# Redesigning a nanobody against a Mytilus edulis protein

Our target is the IgGFc-binding protein N-terminal domain-containing protein of Mytilus edulis.

Target sequence: MVLPTNQLDNLYVIPHLNYRLENTVRVIAVNDTNIVMKNGNNRTRHVLKSRDFLNYFHTTISYLSSESNVLVHIYPHELSGNHGDAFMMTIPGINQYLYDYDFMVPTDFESFISITVPTDAVDGFVLDGNFVNLKNIFSISEEEHHFSSFSIPISSGPHHINHREKARFGLWIYGNYTPYEAYGYPAGMAFKTYN

Starting nanobody, numbered sequentially along the chain: QVQLVESGGGLVQAGGSLRLSCAASGSDFYTYAQGWYRQAPGKQRELVATIGRRRRTNYADSVKGRFTISRDNAKNTVYLQMNSLKPEDTAVYYCRHLIERGNIARFYWGQGTQVTVSS

The two are predicted to dock like this:
């Protein structure tokens, strides 16, 4: 079994997920690497050997830069009051971002999309032919890199989203089904939800 | 606190021009995207134009070629040059700035300025 190379990158922004304030992020080293990580205002450095991993706690938005390619997963913790189970999804790096996505949202979940984009490009999104009205945005800056993350609710069925200025962005689809179920996956891929 | 101050609205004849401006007051924040929206009576607020800090622009189709958005980053000010005005452009115009304080960016809105285009 071989890790898909299209899931590896060296620059990542970990997105904001609505209602998920407790998340574990796992960074898996394929080769020896040095990592710079920014989590909120806390900037740290890590050395990982090949096949090692690190975990960290993520609340709203975080950034990591690695010398060698790594694999990144997020594990949102279960929501209180039986409103949604824990799940896992792969986080693509910024080099995997597209500016145009077709995607499918499953029925029977309360669903959201999460978007991560350069902060200077938060305008210009068109979802199903309509302007997207943004309210709450989380931002992170490291050196000259400025990224923003936000989530919006999304209905079931097929959707199309693009950026009219062709800014590249990350897109994740996720949701909860009361009681006890949840799902999430990056756009352009479909991963099975954990039960 | 951050306040947005709009100016430049008013009454103008069809075919005329107006220039709107909107400055953010204060010094303890960083401004990213800026934009102009409008709301005609009985209609929902709609996008007119946006400009990113690196001056990437976006325009509604109804104003493309007639309106020009620009910004002065040193003054935290966004401008809208409105040419070839039509009665359909009559609305309250609102500026909007995306402003970061800490690791959270929020949209701030101006109070609105009336633009009236008479035939």
């Amino acid at each position: 079994m071989v890790l898909p190379t299209n899931q590896l990158d060296n620059l990542y922004v970990i997105p904001h997920l609505n209602y998920r304030l407790e998340n574990t992020v796992r960074v898996i080293a394929v080769n020896d690497t040095n990592i710079v990580m920014k989590n909120g205002n806390n900037r740290t450095r890590h050395v990982l050997k090949s096949r090692d991993f690190l975990n960290y706690f993520h609340t709203t938005i975080s950034y990591l830069s690695s010398e060698s390619n790594v694999l990144v997963h997020i594990y949102p913790h279960e929501l209180s009051g039986n409103h949604g189970d824990a799940f896992m999804m792969t986080i693509p790096g910024i080099n995997q971002y597209l500016y145009d996505y077709d995607f499918m949202v499953p029925t029977d979940f309360e669903s959201f999309i999460s978007i991560t984009v350069p902060t200077d490009a938060v305008d210009g999104f068109v979802l199903d032919g309509n302007f997207v009205n943004l309210k709450n945005i989380f931002s992170i800056s490291e050196e000259e890199h400025h990224f923003s993350s936000f989530s919006i609710p999304i209905s079931s069925g097929p959707h199309h989203i693009n950026h009219r200025e062709k800014a590249r962005f990350g897109l994740w689809i996720y949701g909860n089904y009361t009681p006890y179920e949840a799902y999430g996956y990056p756009a352009g891929m479909a991963f099975k939800t954990y039960n | 606190q951050v306040q947005l101050v709009e100016s430049g609205g008013g009454l103008v004849q069809a075919g005329g021009s107006l220039r709107l401006s909107c400055a953010a007051s204060g010094s303890d924040f960083y401004t990213y995207a800026q934009g102009w929206y409008r709301q005609a009576p009985g209609k929902q607020r709609e996008l007119v134009a946006t400009i990113g800090r690196r001056r990437r622009t976006n325009y509604a189709d109804s104003v493309k070629g007639r309106f020009t958005i620009s910004r002065d980053n040193a003054k935290n000010t966004v401008y809208l040059q409105m040419n070839s005005l039509k009665p359909e452009d009559t609305a309250v115009y609102y500026c909007r700035h995306l402003i970061e304080r800490g690791n959270i960016a929020r949209f701030y809105w101006g109070q609105g300025t009336q633009v009236t285009v008479s035939s």

Every structure and outcome here is a computed prediction, with no experiment to confirm it.

## Trial 1: G52->T + R54->G

The G52->T + R54->G variant is predicted to bind far worse than the incumbent, our starting design. Both positions sit in CDR2, where G52 grazes target D120 and R54 makes a backbone hydrogen bond to it. The variant has no reliable pose, so we cannot say which replacement matters.

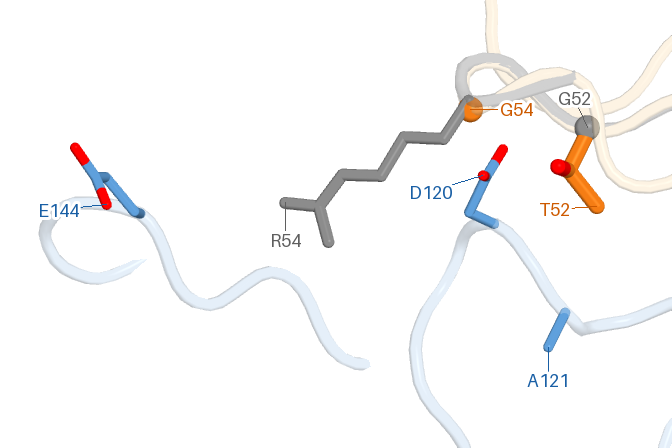
G52->T + R54->G overlaid on the earlier pose near target D120, with old side chains gray, new ones orange and target residues blue. These views use one predicted model apiece and draw its polar contacts as dashes; a bond that most other predictions lack is treated as absent in the text.

## Trial 2: Y32->F + A33->K + G52->T

Carrying Y32->F + A33->K + G52->T, the binder is greatly improved in predicted binding and becomes the incumbent. Look at CDR1, where A33 only brushed target D123. Lysine forms salt bridges with target D123 and E165, plus a backbone hydrogen bond to D120. F32 gives up tyrosine's hydrogen bond to target H146, but still rests against H146 and T119 and now reaches D120, as does T52.

Elsewhere, binder Y30 settles against target H146 and binder E100 gains a hydrogen bond to target S141, while some packing by binder T50, R56 and F107 disappears. A positive charge among acidic residues is an appealing explanation, though the replacements arrive together, and all are carried forward.

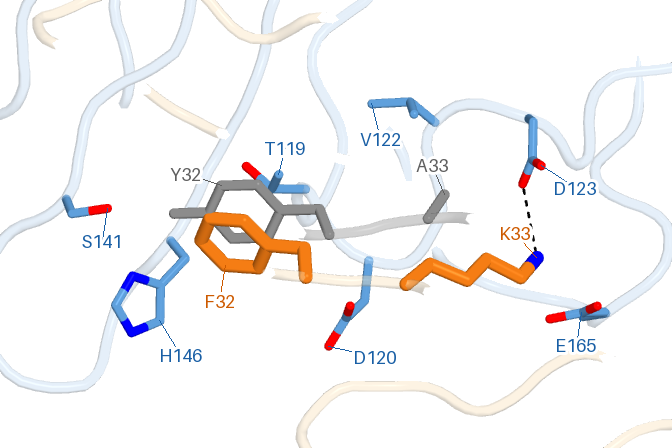
Y32->F + A33->K with target T119, D120, D123, H146 and E165.

## Trial 3: T31->V + K33->L + R54->D

The T31->V + K33->L + R54->D variant is expected to bind much less tightly than the incumbent. Binder position 31 makes no lasting contact either way. L33 keeps the backbone hydrogen bond to target D120 but cannot form the salt bridges, and D54 puts a negative charge near that same aspartate. Binder Y37 gains a hydrogen bond to target D123, but lost attraction and added repulsion probably outweigh it.

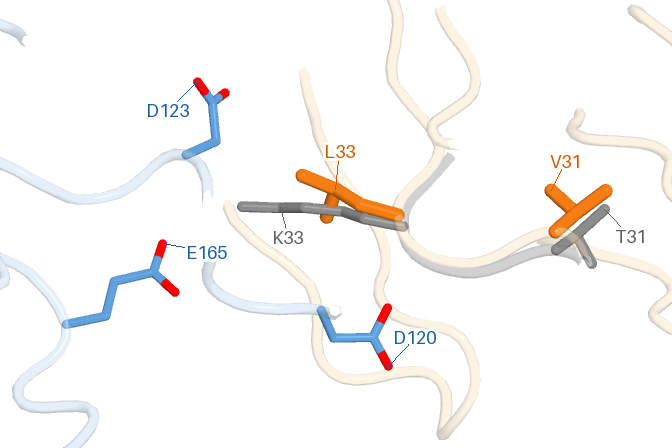
T31->V + K33->L with target D120, D123 and E165.

## Trial 4: K33->R + R96->W + L98->I

With K33->R + R96->W + L98->I, predicted affinity falls sharply, and no dependable pose emerges. Arginine preserves the charge at binder position 33. In CDR3, however, tryptophan removes the charge R96 pairs with target D123, and isoleucine reshapes the side chain lying against target T119 and V122. Any of these could contribute.

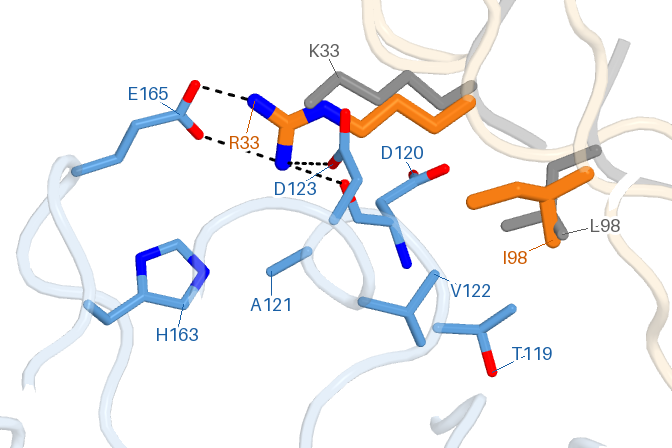
K33->R + L98->I with target T119, V122, D123 and E165.

## Trial 5: K33->Y + I104->D + A105->W

Benchmarked against the incumbent, K33->Y + I104->D + A105->W ranks far lower for predicted binding. Its placement is uncertain, so we reason from the incumbent. There, binder I104 leans on target F138, and binder A105 nestles against target I137, their backbones hydrogen bonded. Aspartate is a poor partner for that ring, tryptophan may be too bulky, and the charge of binder K33 is gone too.

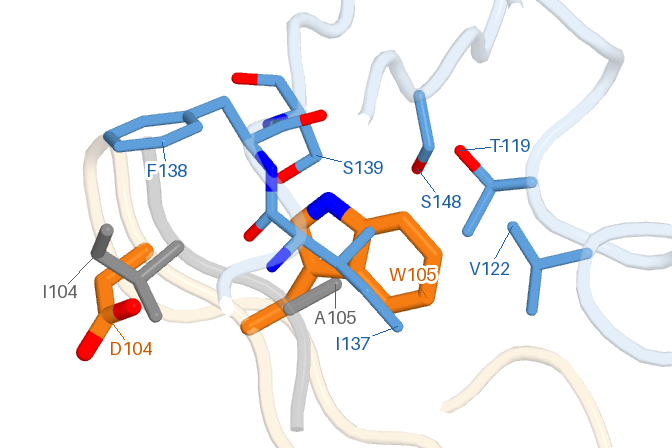
I104->D + A105->W overlaid on the earlier pose near target I137 and F138.

## Trial 6: Y30->I + R54->G

The Y30->I + R54->G variant outperforms the incumbent in predicted binding and takes its place. In CDR1, Y30 lay against target H146, whereas I30 just skims target S141. Binder position 54 touches target D120 only lightly, before and after. These contacts do not explain the gain.

Notice that we now carry both T52 and G54, the pair that fared badly in trial 1. Their effect seems to depend on the surrounding sequence.

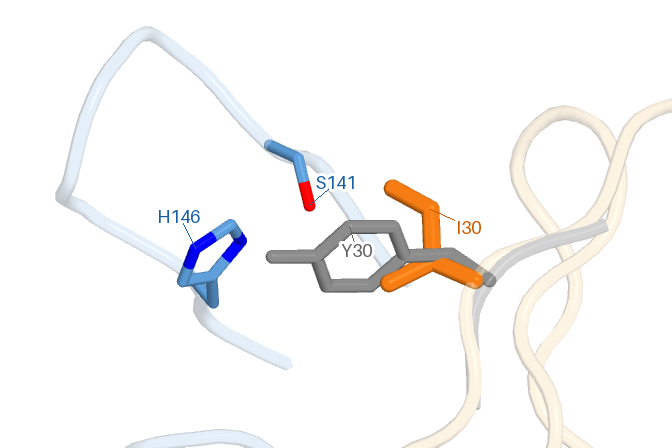
Y30->I with target S141 and H146.

## Trial 7: L98->F + N103->L + I104->L

Carrying L98->F + N103->L + I104->L in CDR3, the binder is severely impaired in predicted binding. F98 extends its packing to target I137, L103 reaches target N41, and L104 still meets target F138. But although L103 keeps its backbone pairing with target S139, it cannot supply the side-chain hydrogen bond that N103 makes to that residue's backbone. Binder E100 also loses its hydrogen bond to S139, and binder A105 its packing on I137. The extra greasy contact apparently does not compensate.

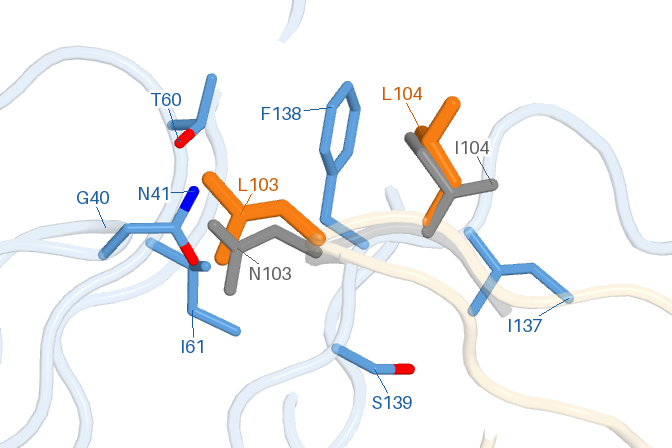
N103->L + I104->L with target G40, N41, F138 and S139.

## Trial 8: N103->E + I104->L + R106->G

The N103->E + I104->L + R106->G variant is modelled as binding far less tightly than the incumbent, without a trustworthy pose. A charged glutamate cannot donate a hydrogen bond as asparagine does, which may matter beside target S139. L104 alters the shape facing target F138. Binder R106 has no persistent target contact, but glycine there could loosen CDR3.

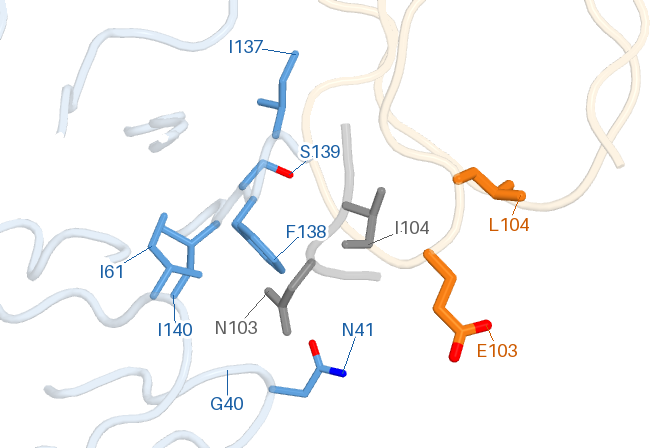
N103->E + I104->L overlaid on the earlier pose near target G40, F138 and S139.

## Trial 9: K33->Y + T52->V + I104->K

With K33->Y + T52->V + I104->K, computed affinity drops steeply, and the binder cannot be placed with confidence. Tyrosine removes the charge facing target D123 and E165, valine removes a hydroxyl beside target D120, and lysine puts a charge where isoleucine met target F138. Plausibly, we have a positive charge leaving a site that suits it and appearing at one that does not.

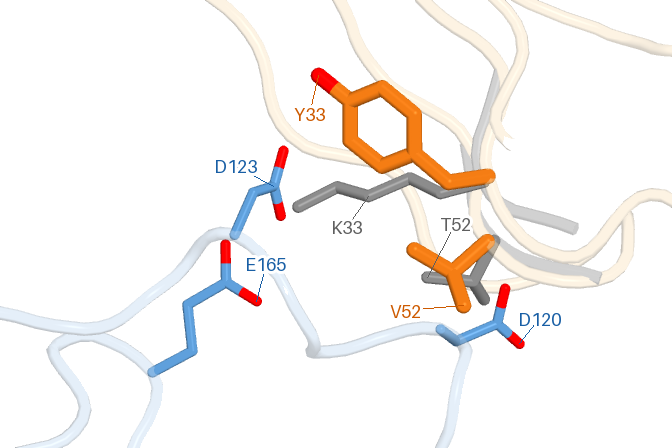
K33->Y + T52->V overlaid on the earlier pose near target D120, D123 and E165.

## Trial 10: T52->W + N103->Y + F107->L

Set against the incumbent, T52->W + N103->Y + F107->L ranks much lower for predicted binding. Large rings replace compact binder residues beside target D120 and S139, while leucine shrinks the CDR3 side chain covering target V122 and D123. Crowding and lost packing are both possible, but the pose is too uncertain to tell.

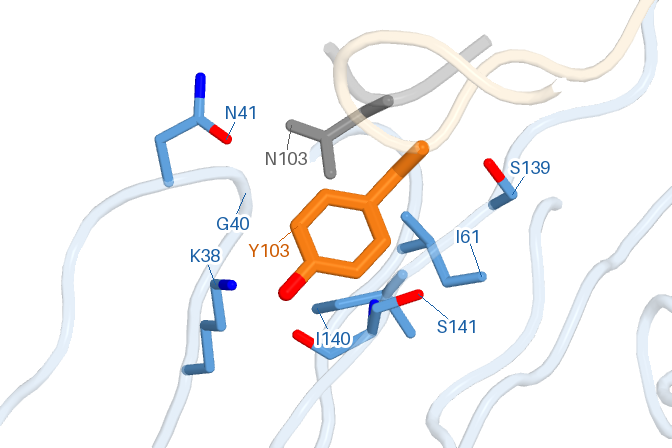
N103->Y overlaid on the earlier pose near target G40, N41 and S139.

## Trial 11: K33->I + I104->L

The K33->I + I104->L variant underperforms the incumbent by a wide margin in predicted binding, and yields no convincing pose. L104 could still lie against target F138 in trial 7, whereas I33 cannot form salt bridges with target D123 and E165. The lysine's loss is therefore the likelier cause, although it is not isolated.

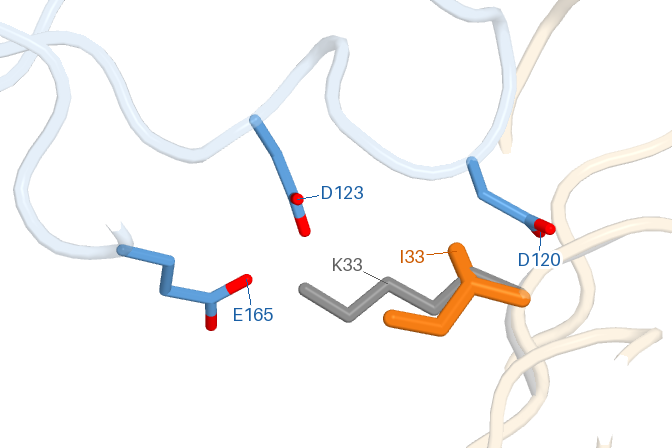
K33->I overlaid on the earlier pose near target D120, D123 and E165.

## Trial 12: F32->Y + N103->F

Carrying F32->Y + N103->F, the binder is much weaker in predicted binding. Y32 keeps its packing and adds hydrogen bonds to target S141 and H146. F103 touches target G40 and N41 and retains backbone pairing with target S139. Yet, as in trial 7, the hydrogen bonds to S139 from binder E100 and the N103 side chain vanish. That repetition suggests a large hydrophobic residue at position 103 disturbs this polar arrangement.

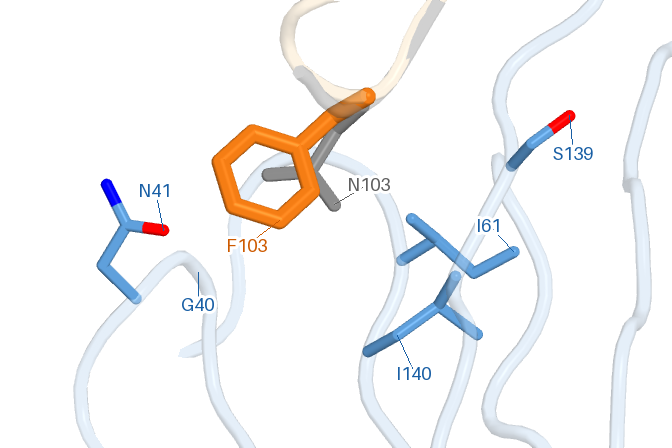
N103->F with target G40, N41 and S139.

## Trial 13: F32->N + L98->P + F107->I

The F32->N + L98->P + F107->I variant is predicted to hold the target far less tightly than the incumbent. No credible pose remains. All the replacements shrink side chains that pack around target T119 to D123, and proline may also distort CDR3, so we probably lose much of the fit over this loop.

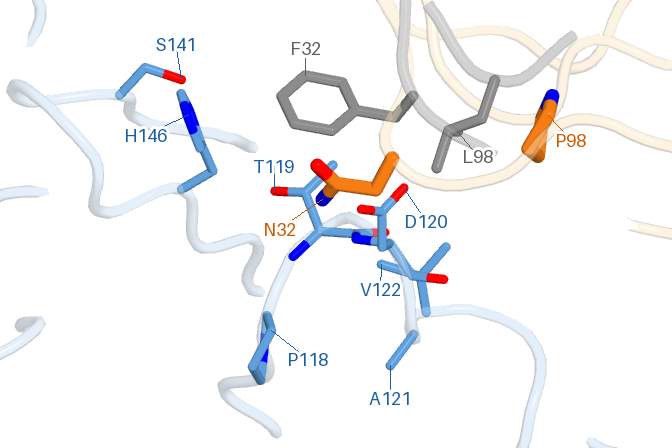
F32->N + L98->P overlaid on the earlier pose near target T119, V122 and H146.

## Trial 14: F32->S + N103->T + I104->T

With F32->S + N103->T + I104->T, predicted affinity falls. S32 only grazes target T119 and D120 and no longer packs against H146. T103 keeps backbone pairing with target S139 but lacks asparagine's side-chain bond, while T104 stays against target F138 and gains a backbone hydrogen bond to S139.

Contacts also shift on the acidic patch: binder K33 loses its salt bridge to target E165, and binder R56 gains one to target D120. The decline is milder than in trials 7 and 12, perhaps because a small polar residue is easier to accommodate at position 103.

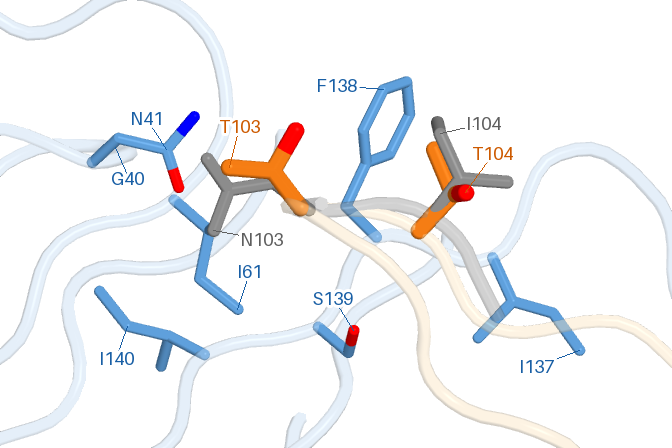
N103->T + I104->T with target G40, F138 and S139.

## Trial 15: E100->Y + N103->Y

Measured against the incumbent in predicted binding, E100->Y + N103->Y ranks far lower. These CDR3 positions supply hydrogen bonds to target S139 and, from E100, to target S141. Tyrosine can form hydrogen bonds too, but its ring probably holds the hydroxyl too far out. With no settled pose, that remains an inference.

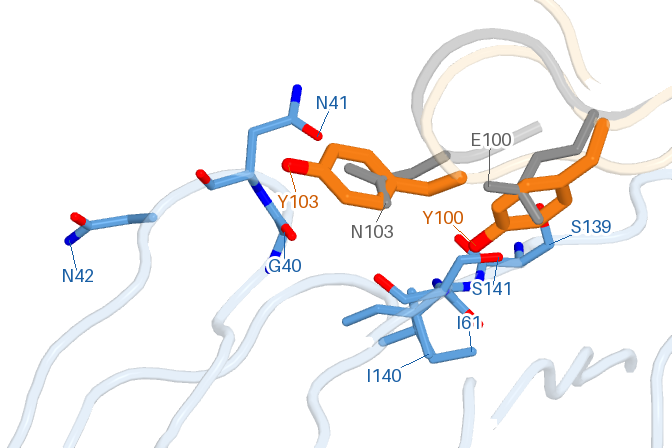
E100->Y + N103->Y overlaid on the earlier pose near target S139 and S141.

## Trial 16: G54->Y + G102->Y

The G54->Y + G102->Y variant underperforms the incumbent in predicted binding. The binder's glycines only brushed target D120 and S139, respectively. Y54 gains a hydrogen bond to the backbone of target E144, while Y102 finds no stable partner. The contacts leave the decline unexplained, though these loops may benefit from glycine's flexibility.

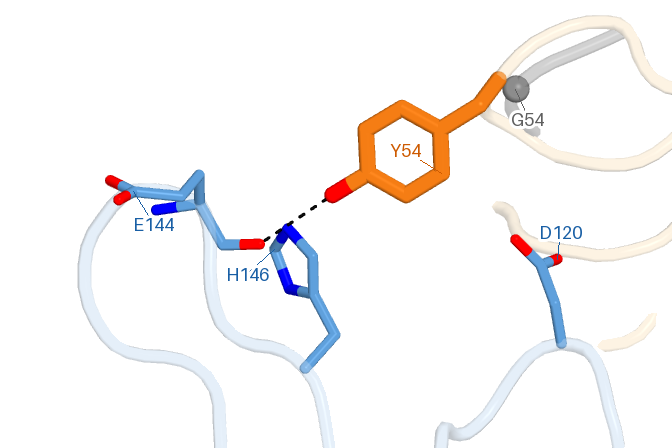
G54->Y with target D120, E144 and H146.

## Trial 17: F32->H + T52->S + E100->D

Carrying F32->H + T52->S + E100->D, the binder is heavily impaired in predicted binding. H32 still meets target T119 and H146 but no longer D120, against which S52 still rests. The shorter D100 keeps a hydrogen bond to target S139 and loses the one to S141. Binder N103 also loses its packing on target G40 and its side-chain bond to S139. Even conservative replacements can add up, and reach seems to matter here.

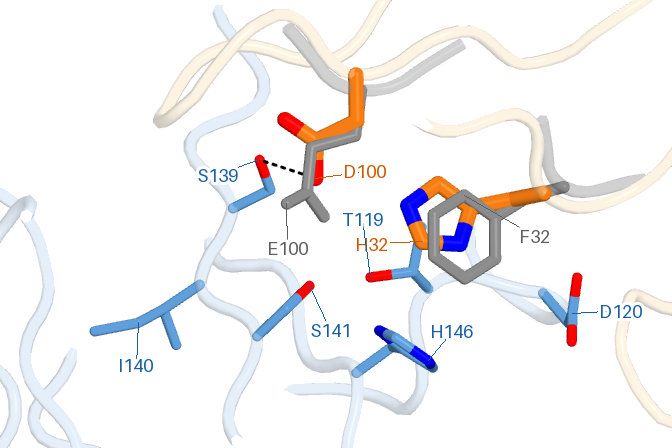
F32->H + E100->D with target T119, S139, S141 and H146.

## What this target wants from a binder

Our best design is the incumbent from trial 6, carrying Y30->I + Y32->F + A33->K + G52->T + R54->G. It has a confidently modelled interface and is predicted to bind far better than the start.

Final sequence: QVQLVESGGGLVQAGGSLRLSCAASGSDFITFKQGWYRQAPGKQRELVATITRGRRTNYADSVKGRFTISRDNAKNTVYLQMNSLKPEDTAVYYCRHLIERGNIARFYWGQGTQVTVSS

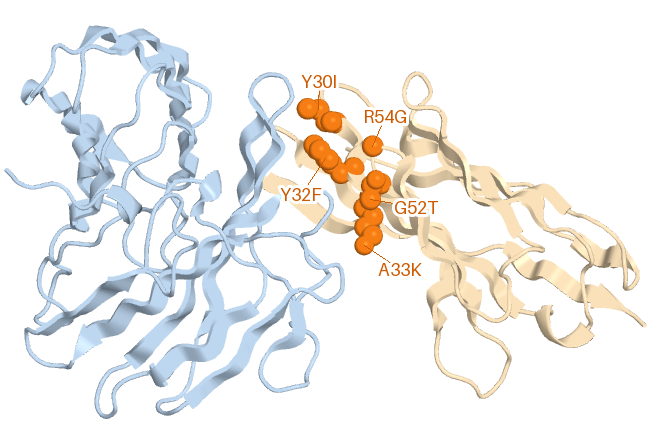
The final complex, with the target pale blue, the binder pale orange and side chains that differ from the start as orange spheres.

Since replacements always come in groups, we are reading patterns. First, the predictions favor positive charge facing the target's acidic patch: binder K33 pairs with D123 and E165, and binder R96 with D123. Beside target D120, they favor a compact T52 and a backbone hydrogen bond from binder R53.

Second, they favor hydrophobic cover nearby, with binder F32 against target T119, D120 and H146, and binder L98 and F107 around target V122.

Third, they favor a CDR3 fitted closely along target I137 to S141. Binder N103 and A105 pair backbones with the target, I104 offers a hydrophobic side chain to F138, and E100 and N103 supply polar groups with the reach to bond around S139.

The predictions disfavor removing the charge at binder position 33, placing an acid at 54, putting charge at 104, shrinking the hydrophobic cover, and adding bulk at 103, even when that bulk makes new contacts.